Nanobody substitutions against a FimD/PapC C-terminal domain

The target is a FimD/PapC C-terminal domain-containing protein from Morganellaceae.

Target sequence: MLKGEKAFAIIRLADNSYPPFGSIISNAKGRELGIISDDGFAWLTGINPNEEIRVSWGAEQQCVAKLPNKIEPSNKILLLCEK

Starting nanobody (the binder), numbered sequentially: QVQLVETGGGLVQAGGSLRLSCAASGNTSRIKRMGWYRQAPGKQRELVAAIISNGNAAYADSVQGRFTISRDNAKNAVYLQMNSLTPEDTAVYFCNAFVRAGSSLTIFEDYWGQGTQVTVSS

Computed backbone of the complex, before any changes:
């Protein structure tokens, strides 16, 4: 079982758009943490503070974001995902 | 490297139900997401539902509440339970796997099944 915290996140790209519906979210070790739903929302599980995450929706279509230093499950985390 | 085999399509009356199955074989340890797309005549292929190994799932708005995707990790199989079907659900349904390419953590490939026809009559 992967240890870590859980939180809702909103993922945005630099142009204020969202990754496509169905994009996968992984940690640096490649483990799946969540999946993008409508409007960039994702339920993330197994996350840790300050951890890098990667959002992928194609062979060369991806971006990277960094989790905050404190994760509170009751709050949505806004993440800026950059190439 | 990954082969996907769909079953369960067919003809059903509006209001009815169907259950699609997809079994993955080959190098399945690198599958990161499985899902179902559909394509109706004259339309673009669209993602219907997708699921990752921890059970998190996402659904297209048009099927939310009527379709349920589930996964059997031991069998590397994914299922789509389709309830309350309408003629607008008529399409070829394709199983899809999003797979990590080789040893890379950042390169991904899509694999597709052959498709199974679902036809919903009024």
């Amino acid at each position: 079982m992967l240890k870590g915290e859980k939180a809702f996140a909103i993922i945005r790209l630099a142009d204020n758009s969202y990754p496509p519906f169905g994009s996968i979210i992984s940690n640096a070790k490649g483990r799946e943490l969540g999946i993008i739903s409508d409007d960039g929302f994702a339920w993330l599980t197994g996350i840790n503070p300050n951890e890098e995450i990667r959002v992928s929706w194609g062979a060369e279509q991806q971006c990277v974001a960094k989790l905050p230093n404190k994760i509170e499950p009751s709050n949505k985390i806004l993440l800026l995902c950059e190439k | 490297q990954v082969q996907l085999v769909e079953t369960g399509g067919g003809l059903v009356q509006a209001g009815g139900s169907l259950r699609l199955s997809c079994a993955a074989s080959g190098n399945t340890s690198r599958i990161k997401r499985m899902g179902w797309y559909r394509q109706a005549p004259g339309k673009q292929r669209e993602l219907v539902a997708a699921i990752i190994s921890n059970g998190n799932a996402a659904y297209a708005d048009s099927v939310q509440g009527r379709f349920t995707i589930s996964r059997d990790n031991a069998k590397n199989a994914v299922y789509l339970q389709m309830n309350s079907l309408t003629p607008e659900d008529t399409a070829v349904y394709f199983c899809n796997a999003f797979v990590r390419a080789g040893s890379s953590l950042t390169i991904f490939e899509d694999y597709w099944g052959q498709g199974t026809q679902v036809t919903v009559s009024s």

All structures and changes in binding described here are predictions, not measurements.

With Y59->R in the binder's CDR2, computed binding stays about level. The tyrosine only grazes target F21, and the arginine grazes F21 and D38 without forming a salt bridge. Binder I52 also loses its packing against target I35. The starting sequence remains the current lead.

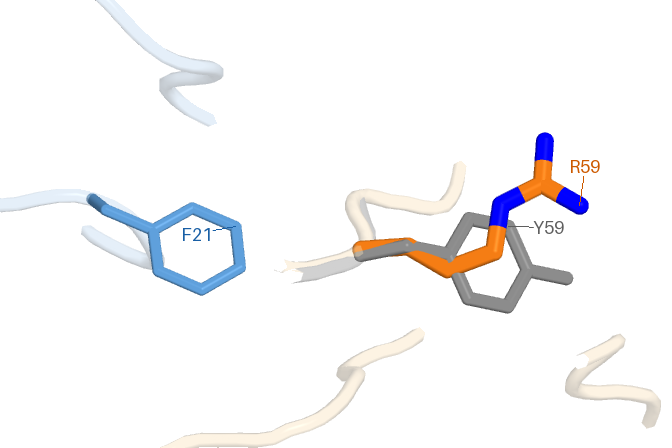
Y59->R beside target F21, with the old side chain gray, the new one orange and target residues blue. Only one of the repeated predictions is pictured each time, with dashes for its possible hydrogen bonds; some don't hold up in repeat predictions, and the text doesn't count them.

F98->S in CDR3 is computed to be favorable and becomes the current lead. Serine gives up the ring's packing against target I24, W57 and G58, keeping just a light touch on I24. However, binder N56 gains a hydrogen bond to target T45, and binder A58 meets target S37. Removing the bulky ring may let CDR2 seat better.

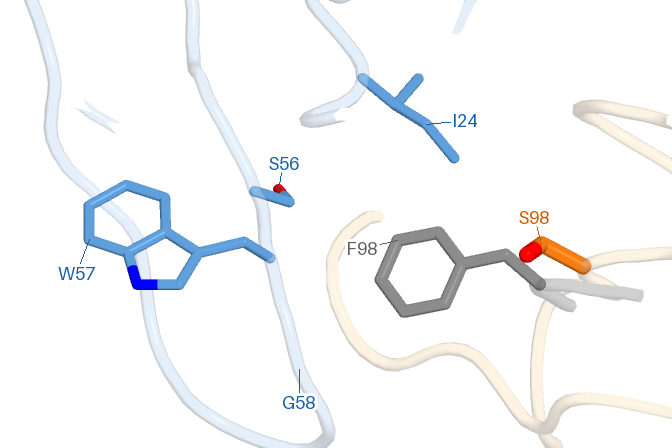
F98->S with target I24, S56, W57 and G58.

Combining Y59->R with CDR3's F108->Y makes little difference to the score, and neither is kept. Position 59 still just brushes target F21. Tyrosine 108 lies against target I24 and S56 as phenylalanine does, with no hydrogen bond to the target from its added hydroxyl.

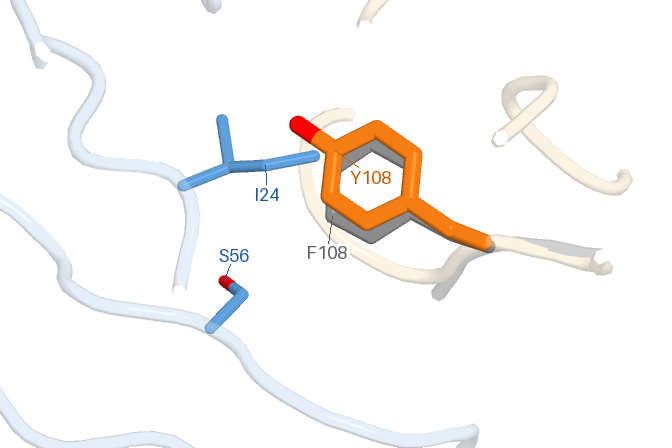
F108->Y with target I24 and S56.

Computed binding goes down with T106->R and F108->A in CDR3. Threonine rests against target R54 and Q62, and phenylalanine against I24 and S56, but neither replacement holds a stable contact. Binder K32 also trades packing against target E32 for I24. Charge repulsion from R54 or loss of the ring could be responsible, and the current lead stands.

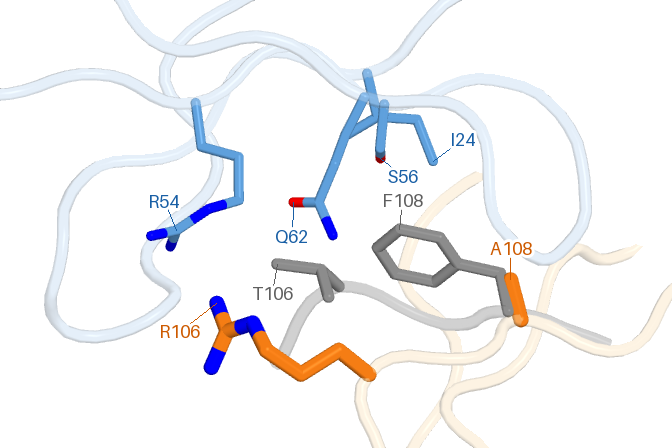
T106->R and F108->A with target I24, R54, S56 and Q62.

I31->R in CDR1 scores below the current lead and is dropped. Both side chains only skim target E32, so the added positive charge earns no salt bridge. Neighboring binder K32 stops packing against E32, which may account for the decline.

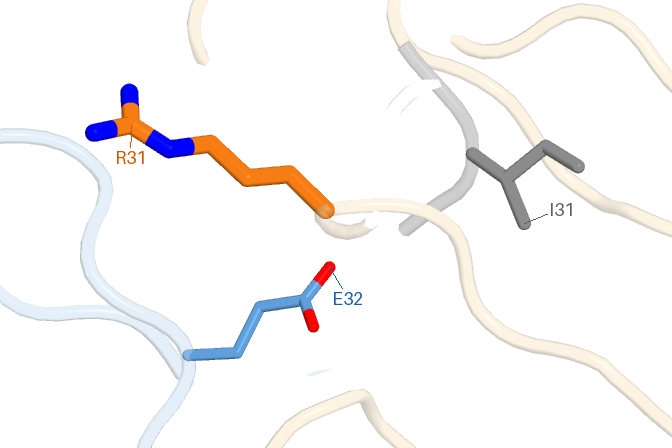
I31->R near target E32, with the old binder laid onto the new pose.

The design with I52->H in CDR2 and I107->F in CDR3 is far inferior by the score, and its position on the target is uncertain. In the current lead, I52 lies across target E32, L33, G34 and I35, while I107 hardly reaches target A59. A polar ring may suit that partly hydrophobic stretch poorly, but the two substitutions cannot be separated.

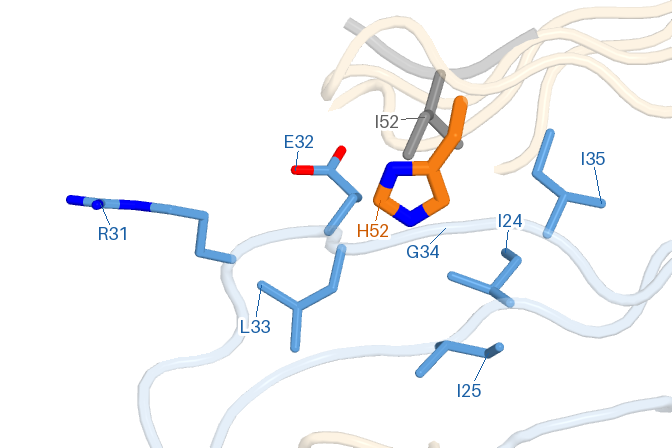
I52->H with target I24, I25 and R31 through I35, the variant overlaid on the earlier pose.

R33->L in CDR1 with L105->Y in CDR3 sends computed binding sharply down, leaving no reliable model of the complex. Binder R33 hydrogen-bonds to the backbone of target G22 and leans on I24, and leucine's side chain cannot make that bond. L105 sits against target K29, so changing it may also contribute.

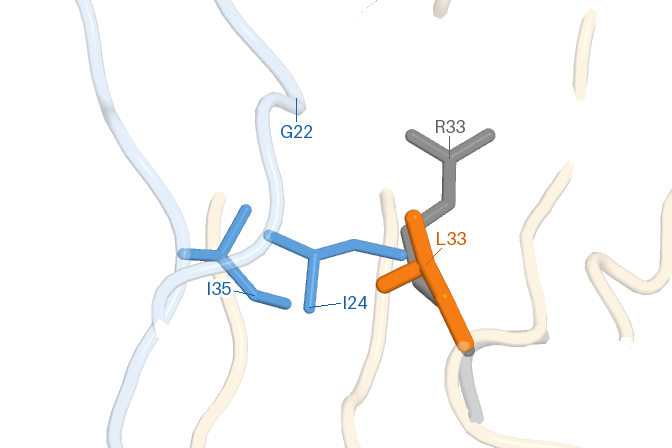
R33->L with target G22, I24 and I35, the variant overlaid on the earlier pose.

Pairing R33->N with CDR2's N56->H is computed to be strongly unfavorable, with no dependable placement. Asparagine at 33 is polar but probably too short to reach target G22. The same design replaces N56, which hydrogen-bonds to target T45 and the backbones of L33 and W43, so either substitution could be the cause.

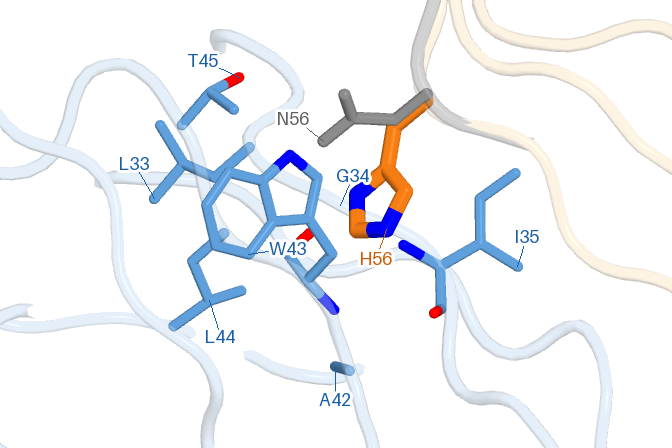
N56->H with target L33 through I35 and A42 through T45, the variant overlaid on the earlier pose.

On its own, I51->D in CDR2 scores far below the current lead, and the binding mode becomes uncertain. I51 has only marginal contact with target I35, which does not explain so large an effect. This position usually faces a nanobody's core, where a charge could disturb the loop.

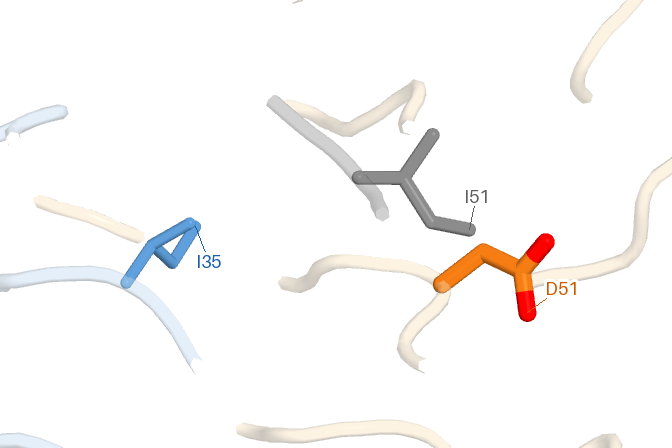
I51->D near target I35.

Computed binding falls steeply with A50->R and N56->R in CDR2, and no convincing arrangement emerges. A50 lightly touches target I35, while N56 bonds to target L33, W43 and T45. Two long, charged side chains may simply not fit here, though their separate effects are unknown.

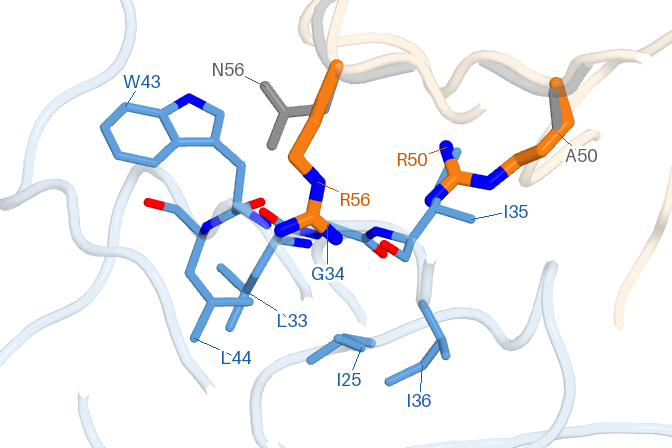
A50->R and N56->R with target I25, L33 through I36, W43 and L44, the variant overlaid on the earlier pose.

S53->A in CDR2 leaves computed binding essentially unchanged and is not carried forward. Serine's initial hydrogen bond to target E32 has already faded to a slight touch in the current lead. Alanine makes no lasting contact, so the hydroxyl appears to contribute little.

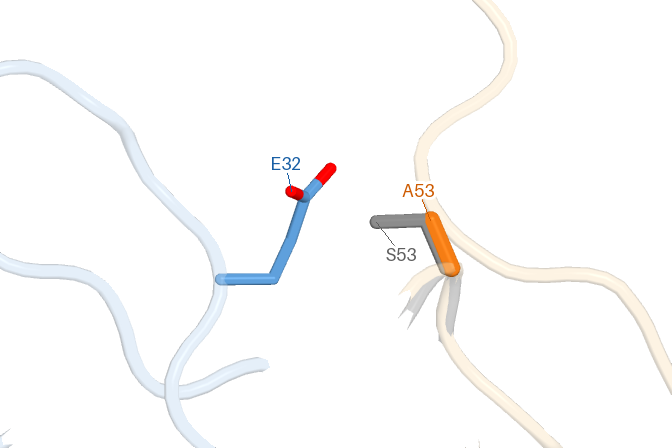
S53->A near target E32.

N56->F alone is far inferior by the score, and the nanobody cannot be placed with confidence. Phenylalanine is larger than asparagine and has no side-chain groups to form its hydrogen bonds with target L33, W43 and T45. This pocket seems to need something compact and polar.

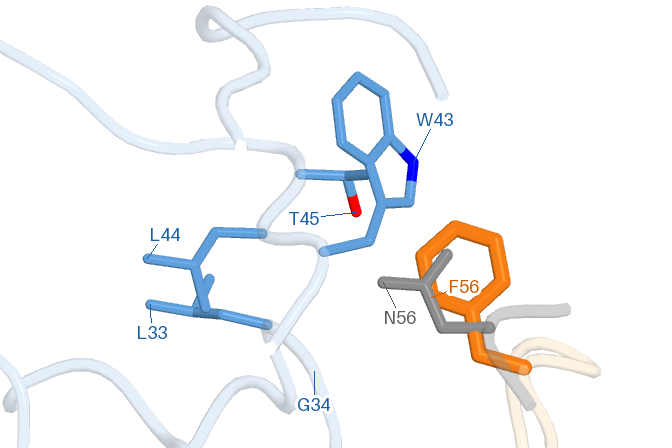
N56->F with target L33, G34, W43, L44 and T45.

With S53->Y and F108->Y together, computed binding goes up, and both enter the current lead. Where serine hardly meets target E32, Y53 stacks against R31 and E32 and hydrogen-bonds to the backbone of target L2. Y108 keeps the contacts with target I24 and S56. Binder R33 gains target I35, while binder A58 loses target F21. The new contacts suggest that Y53 matters more, but it is not tested alone.

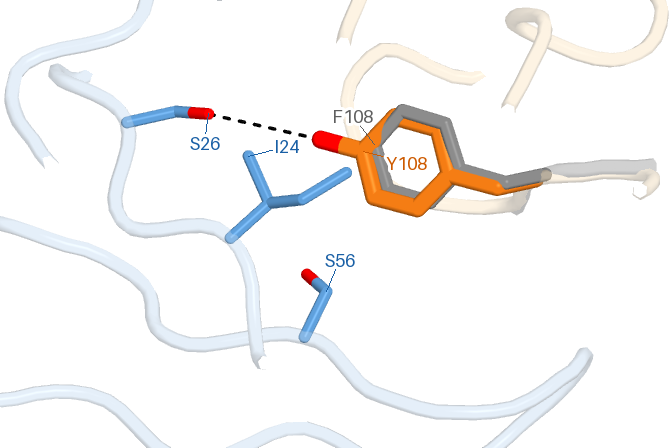
F108->Y with target I24, S26 and S56.

R33->V by itself is computed to be highly unfavorable and yields no trustworthy complex. Valine cannot provide arginine's hydrogen bond to target G22 and is probably too short to cover I24 and I35. Together with the leucine and asparagine designs, this suggests a need for both reach and a hydrogen-bond donor.

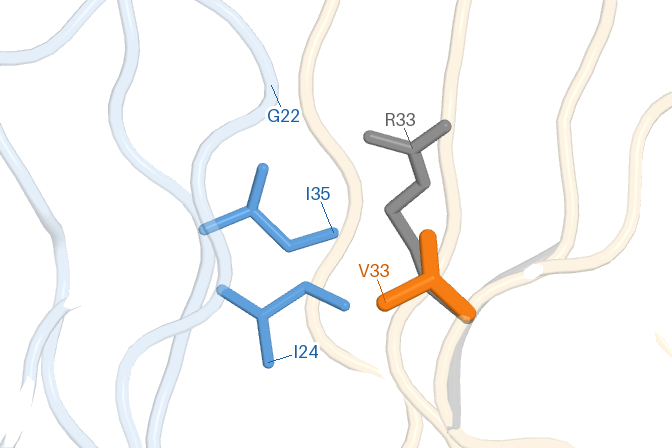
R33->V with target G22, I24 and I35, the variant overlaid on the earlier pose.

N56->H, this time alone, scores far below the current lead. Histidine keeps the hydrogen bonds to target L33, W43 and T45 and adds packing against G34, W43, L44 and T45. Elsewhere, binder A58 and I107 gain target F21 and A59, but binder I52, Y53 and D61 lose their packing against target L33, R31 and D38, respectively. The contacts do not clearly explain the size of the drop, though the larger ring may displace its neighbors.

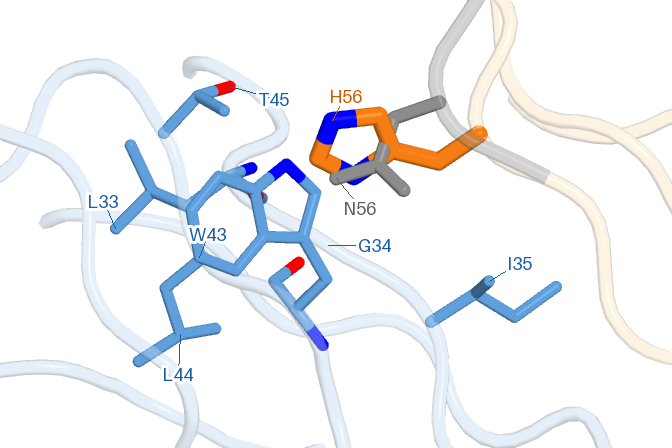
N56->H with target L33, G34, I35, W43, L44 and T45.

S98->K is superior by the score and becomes the current lead. Lysine lies against target I24, which serine only brushes, and binder I107 now settles against target A59. No salt bridge appears, so the benefit may come from a slender, flexible chain reaching I24 without phenylalanine's rigid bulk.

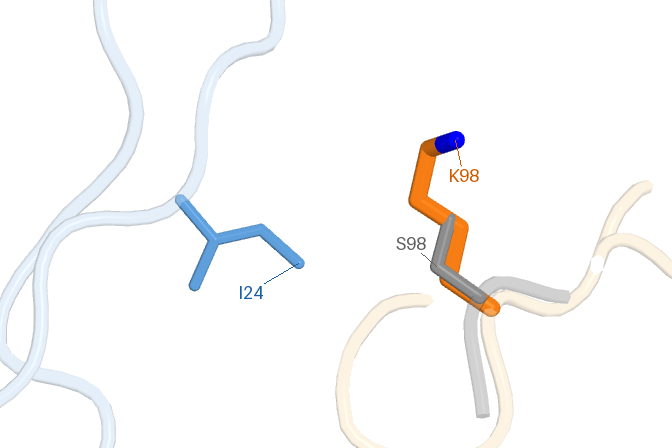
S98->K with target I24.

The best design overall carries S53->Y, F98->K and F108->Y. It scores far above the start and has a confidently predicted interface.

Final sequence: QVQLVETGGGLVQAGGSLRLSCAASGNTSRIKRMGWYRQAPGKQRELVAAIIYNGNAAYADSVQGRFTISRDNAKNAVYLQMNSLTPEDTAVYFCNAKVRAGSSLTIYEDYWGQGTQVTVSS

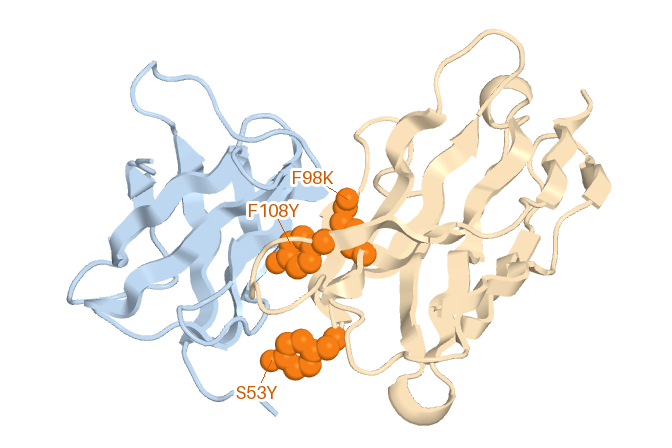
The final complex, with the target pale blue, the binder pale orange and the side chains that differ from the start as orange spheres.

The predictions favor keeping binder R33, a long donor that reaches the backbone of target G22, and N56, a compact polar residue bonding to target L33, W43 and T45. Around them, they favor hydrophobic I52 over target L33 and I35, tyrosine at 53 against target R31 and E32, and lysine at 98 along target I24. Either phenylalanine or tyrosine at 108 covers I24, with T106 beside target R54 and Q62. Binder K32's salt bridge to target E32 and N54's hydrogen bond to target T45 persist, though neither is tested by substitution.

The predictions argue against shortening 33, enlarging 56, putting an acid at 51 or arginine at 31, and replacing T106 and the ring at 108 together. Extra contacts alone are a poor guide here, since histidine at binder position 56 adds packing while computed binding drops sharply.